Side-chain requirements of a nanobody against archaeal ribosomal protein uL13

An arginine projecting from a helix marked the site studied on the target, the archaeal large ribosomal subunit protein uL13. The starting nanobody (VHH) packed against this residue, hydrogen-bonded to it and paired with its charge, all through CDR3. The structures were computed rather than measured, as was every judgement of whether a change strengthened, weakened or preserved binding.

Target sequence: MTVIDGTDLVLGRMSSHIAKRLLNGEKIDLVNAERVVIIGREESATQKFRKRIELAQKGNPEKGPKYPRMPDKIVKLSIRGMLPFKKSRGRKAFENLKTHIGVPKELEKENMETVEEAKKDLERQYIRMAKLSRQLGARWH

Starting binder: DVQLQESGGGLVQAGGSLRLSCAASGSIDNFDMQGWWRQAPGKEREFVARITWTGHIGLADSVKGRFTISIDSAENTLALQMNRLKPEDTAVYYCFAMGFDLYWGQGTQVTVSS

Here is the predicted structure of the unmutated complex.
């Protein structure tokens, strides 16, 4: 069991790192998903996600995948996107991942890792998952 | 990155048929769906059809019964069979592939003459 603190980690780099460890058989809990960041302008990031939500709803929404708006689900989907989940190996790896808003009570005493190579560059614009999620219309708190 | 390229567009008389294809460069093993959008002159892009990796199909109401979407697994290509075409179907047709990220093709022109 590995607990990773998502605070200030860039979504794509963090997701690639976690996916590699999941494929090696690790069980990972990602905490503070709402504090994960996306590099880029806020307006651009929000518009990209709105388009993805729109596409997921088109056609027959009952038979299509739902594109998530909650921080922990967006992060989970990003990591899933780094796994060959159409194959058994990828699906088994994905089953070992849990993502969380904040830190669950049962994990508060665990040692938490960071991913240094995924830390945000302070010089670049970014949006936190919490703000993005609220701009997409999610309610949590 | 994945690059998508459409083919099969052209000019056809109303009532006719066309088959569009979309080829992907790179792996799409992690995508949830693929599909088609179109854009008529002076209009916003609109949804046409999509198919999920589990085979579930969604179609715009305007094309139900006339268009069929499929994946050729041997060629790993997406297809759109368009039958009983109408002048209103005239547009640039774009394929897309989506998982966490969304990729678009460059588009292929379909023109339906009356």

Numbering ran sequentially along each chain and followed no antibody scheme. The arginine, target Arg52, met binder Met98, Phe100 and Asp101, while nearby target Leu55 lay against CDR3 and framework tryptophans. CDR2 faced the target loop spanning Lys58 to Tyr67, and CDR1 reached toward target Arg80 and Lys86. Each change was made on the best design so far, termed the baseline.

In the first round, the CDR1 change Asp32Phe looked like an improvement in predicted binding and became the baseline. The aspartate had packed against target Pro65 and formed a salt bridge with Arg80. Phenylalanine gave up the bridge but reached target Tyr67 as well as Pro65, suggesting that covering these rings was worth more than the charge pair, although neighbouring contacts also shifted.

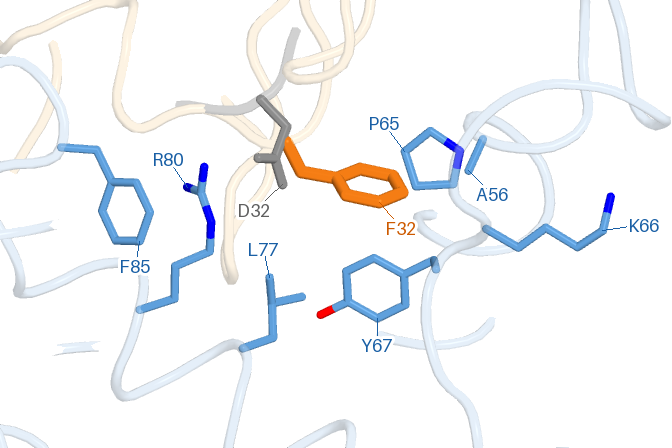
Asp32Phe near target Pro65, Tyr67 and Arg80, with the old side chain gray, the new one orange and target residues blue. In every panel, a dashed line is a polar contact in that particular model; some don't hold up in repeat predictions, and the text doesn't count them.

For Phe32Tyr, predicted affinity declined, and phenylalanine stayed. Tyrosine kept the contacts with target Pro65 and Tyr67 and added packing and a hydrogen bond at Lys66, through that residue's backbone, while binder Met98 lost target Leu55. These contacts did not readily explain the decline; the hydroxyl may have been costly to remove from water.

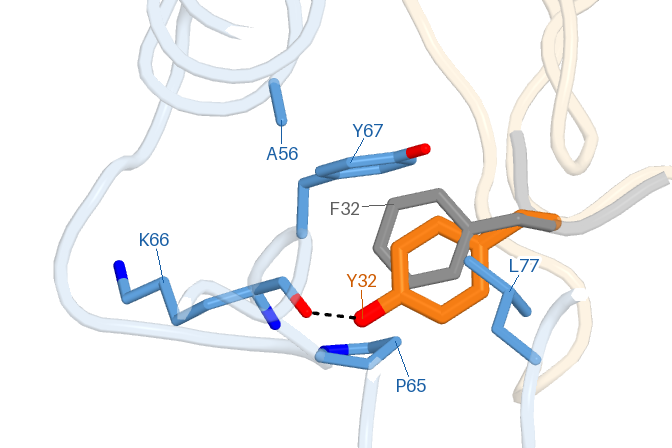
Phe32Tyr beside target Pro65, Lys66 and Tyr67.

After Phe32Gly, the binder showed a large loss in predicted affinity, and the change was discarded. The variant could not be placed reliably on the target. Glycine removed the ring that had covered target Pro65 and Tyr67, and it may also have loosened CDR1.

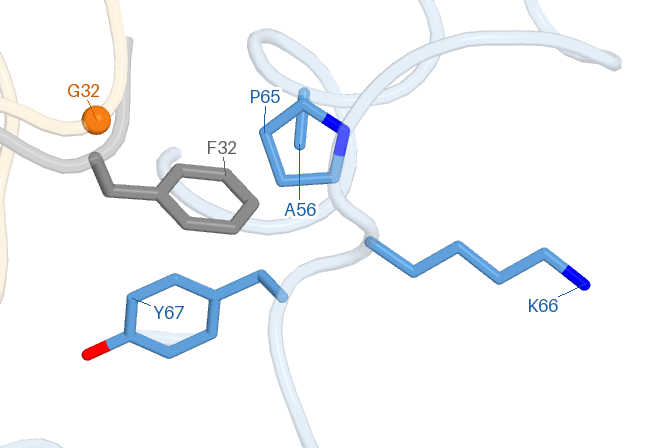
The site of Phe32Gly, with target Pro65, Lys66 and Tyr67.

Following His56Lys in CDR2, the complex was predicted to be less stable, so histidine remained. Its ring had rested against target Lys63 and Gly64, whereas the new lysine only grazed Lys63. A flexible, positive side chain was probably a poor partner for another lysine.

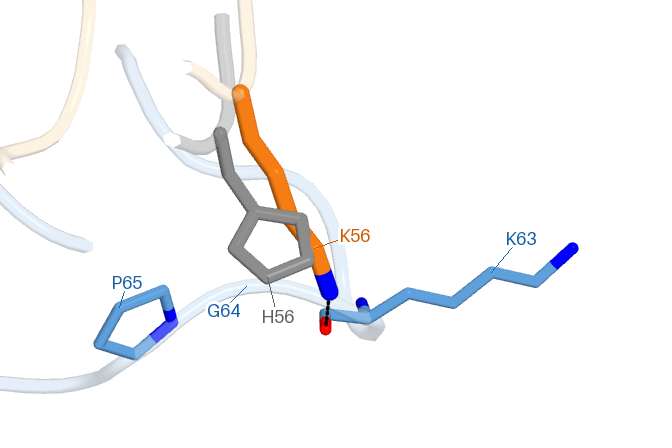
His56Lys beside target Lys63, Gly64 and Pro65.

The Phe100Leu variant, in CDR3, was predicted to gain greatly in affinity and became the baseline. Leucine kept the packing against target Leu11, Phe49 and Ser78, and its backbone still bonded to Arg52 and Tyr67, but it no longer reached Ile74 or Leu77. Binder Asp29 meanwhile moved from target Lys86 to Arg80 and Phe85. The smaller side chain may have fitted this largely nonpolar pocket with less strain.

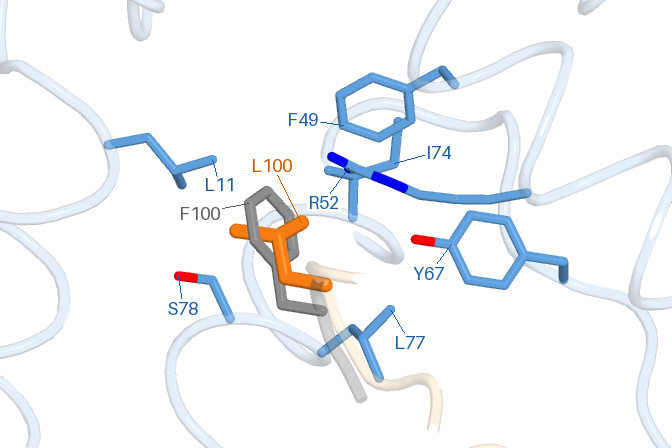
Phe100Leu among target Leu11, Phe49, Ile74, Leu77 and Ser78.

With Trp53Tyr in CDR2, computed binding was greatly weakened, and the baseline stood. Tryptophan had lain against target Leu77 and Arg80; tyrosine kept Arg80 but exchanged Leu77 for Pro65. CDR1 also rearranged, with binder Asp29 yielding its contacts at target Arg80 and Phe85 to binder Asn30, so the cost may not have been purely local.

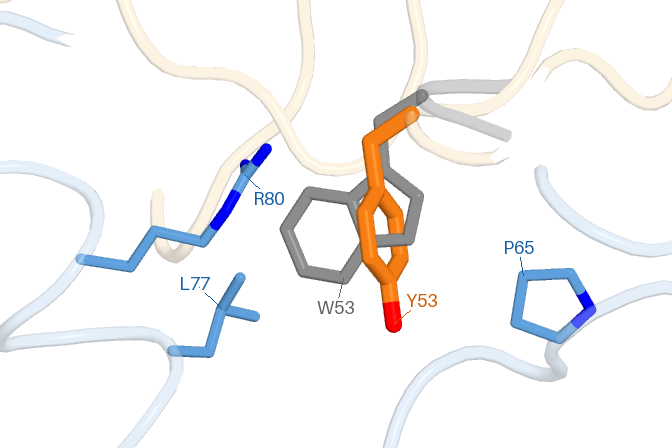
Trp53Tyr with target Pro65, Leu77 and Arg80.

The Met98Trp mutant, in CDR3, looked like a large step backward in predicted binding and was set aside. Methionine had fitted among target Arg52, Leu55, Ala56 and Tyr67. No dependable arrangement emerged with tryptophan, whose rigid double ring was plausibly too large for that space.

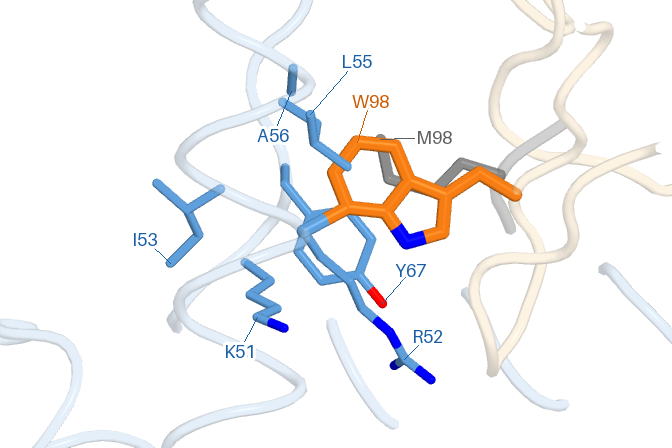
The site of Met98Trp, with target Arg52, Leu55, Ala56 and Tyr67.

For Met98Leu, predicted affinity improved, and the change was carried forward. Leucine retained target Arg52, Ala56 and Tyr67 while releasing Leu55, and binder Asp29 shifted toward target Pro84, Lys86 and the Phe85 backbone. Being less flexible than methionine, leucine may have filled the space while giving up less freedom of movement.

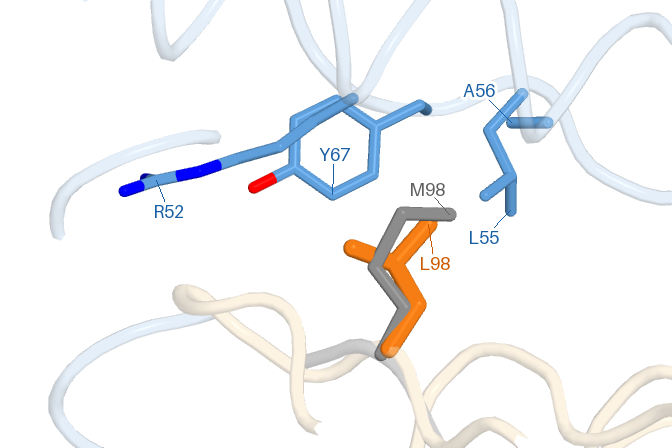
Met98Leu among target Arg52, Leu55, Ala56 and Tyr67.

After Leu100Thr, the binder was expected to show a steep loss in affinity, so leucine was kept. Packing against target Leu11, Phe49 and Ser78 disappeared, as did the hydrogen bonds from the backbone of binder residues 99 and 100 to target Tyr67, although the bond to Arg52 survived. Threonine seemed too short and polar to anchor the loop.

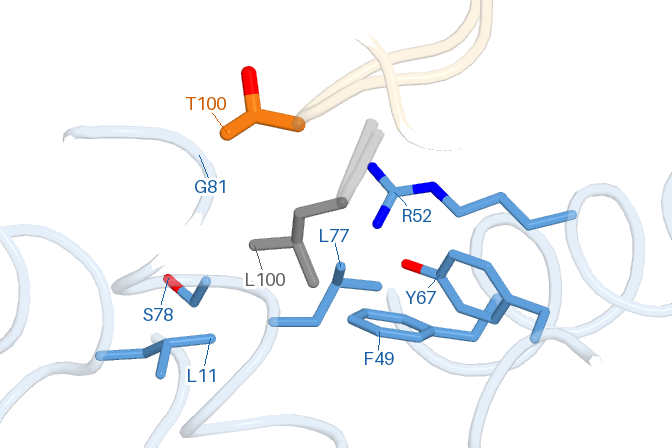
Leu100Thr with target Leu11, Phe49, Arg52, Tyr67 and Ser78.

Following Leu102Gly in CDR3, the modelled complex was about equally stable, and the baseline was unchanged. Leucine had packed against target Leu55, whereas glycine merely brushed Arg52. The lost contact appeared dispensable, perhaps because binder Trp37, Phe96 and Trp104 still covered target Leu55.

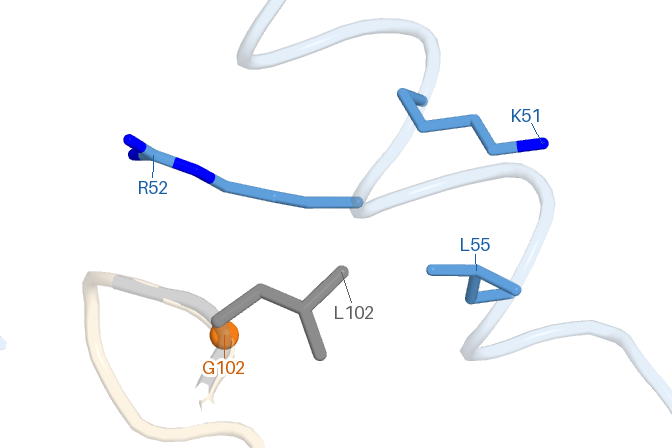
Leu102Gly near target Lys51, Arg52 and Leu55.

The Asn30Tyr variant, in CDR1, was predicted to lose affinity and was not retained. Asparagine had hydrogen-bonded to target Arg80, through both side chain and backbone, and to the Leu83 backbone. Tyrosine preserved only the packing against target Phe85, suggesting that this stretch was better served by a compact amide than by a ring.

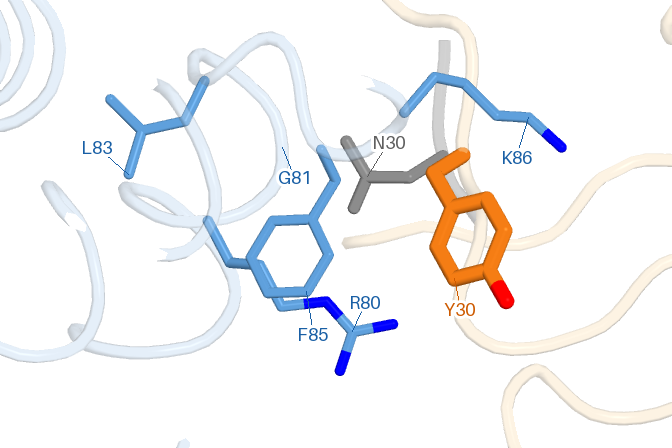
Asn30Tyr beside target Arg80, Leu83 and Phe85.

With Leu98Tyr, computed binding fell far below the baseline, and leucine stayed. The variant had no trustworthy placement to compare with leucine's packing against target Arg52, Ala56 and Tyr67. As with tryptophan, crowding by an aromatic ring was a reasonable inference.

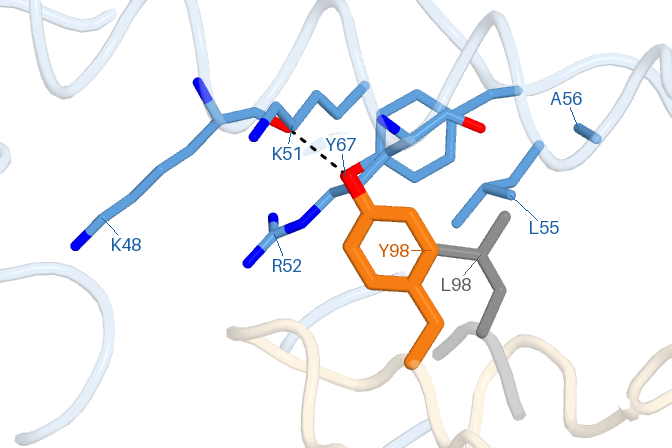
The site of Leu98Tyr, with target Arg52, Leu55, Ala56 and Tyr67.

Trp53Tyr, repeated on the baseline that now carried Leu98, looked like a wash in predicted binding, and tryptophan was kept. Tyrosine again exchanged target Leu77 for Pro65, and binder Arg50 lost its bond to the target Gly59 backbone, but this time the CDR1 contacts held. The earlier penalty therefore seemed to depend on the surrounding interface more than on the loss of target Leu77.

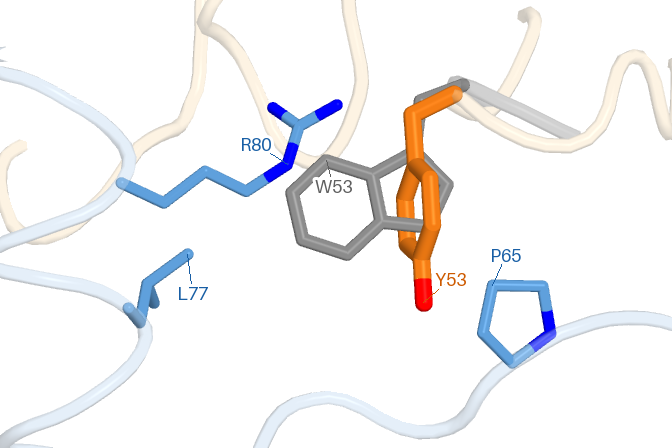
Trp53Tyr beside target Pro65, Leu77 and Arg80.

For Leu98Arg, predicted affinity declined sharply, and the change was dropped. No reliable bound arrangement was found. Arginine would have brought a long, positive side chain into the space where leucine packed against target Arg52, probably adding repulsion to crowding.

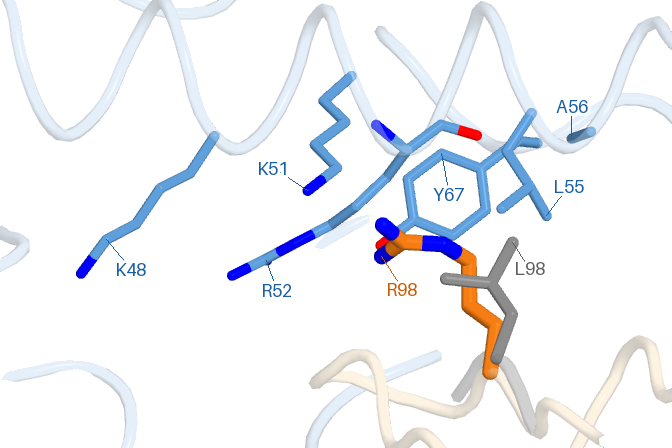
Leu98Arg laid onto the earlier design's pose, with target Arg52, Leu55, Ala56 and Tyr67.

After Arg50Trp in CDR2, the binder showed a loss in predicted affinity, and arginine remained. It had hydrogen-bonded to the backbone of target Lys58, Gly59 and Asn60. Tryptophan kept only the Lys58 bond and lay against target Gly59, Asn60 and Pro61, packing that apparently did not repay the lost polar contacts.

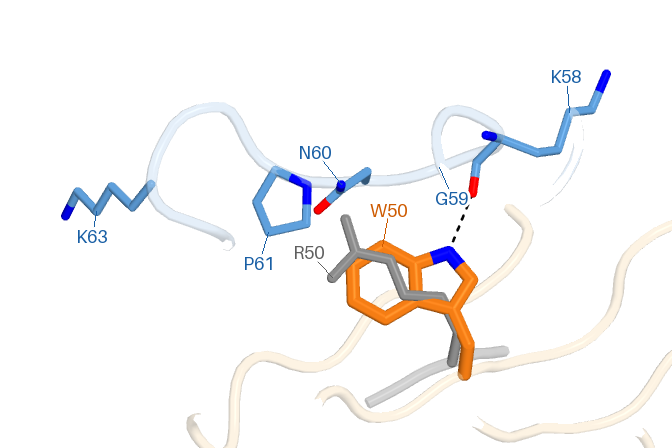
Arg50Trp along target Lys58, Gly59, Asn60 and Pro61.

The best design overall was Asp32Phe/Met98Leu/Phe100Leu. It was predicted to bind far better than the starting nanobody, and its interface was modelled with confidence.

Final binder: DVQLQESGGGLVQAGGSLRLSCAASGSIDNFFMQGWWRQAPGKEREFVARITWTGHIGLADSVKGRFTISIDSAENTLALQMNRLKPEDTAVYYCFALGLDLYWGQGTQVTVSS

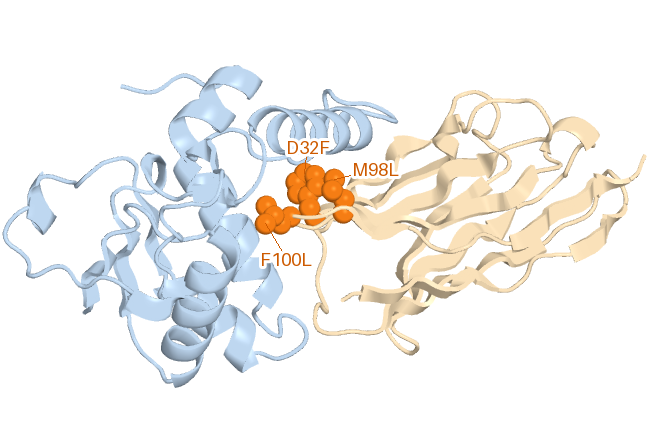
The whole final complex, with the target pale blue, the binder pale orange and the side chains of Asp32Phe/Met98Leu/Phe100Leu as orange spheres.

Taken together, the predictions favored an interface carried by nonpolar side chains of well-matched size at binder positions 32, 98 and 100. Phenylalanine at 32 suited target Pro65 and Tyr67 better than aspartate, tyrosine or glycine did. Leucine at 98 best fitted the space beside target Arg52 and Ala56, where aromatic rings and arginine were strongly disfavored. Leucine at 100 suited the pocket at target Leu11 and Phe49 far better than the larger phenylalanine or the smaller, polar threonine.

Around this core, the predictions favored hydrogen-bonding partners for the target backbone, namely binder Asn30 and Arg50, and favored histidine over lysine at binder position 56. Binder Leu102 tolerated the loss of its side chain, while tryptophan was the safer choice at 53 because tyrosine matched it in only one background. The changes to avoid were those that overfilled or emptied the core, set positive charge against target Arg52 or Lys63, or traded hydrogen bonds to the target backbone for aromatic bulk.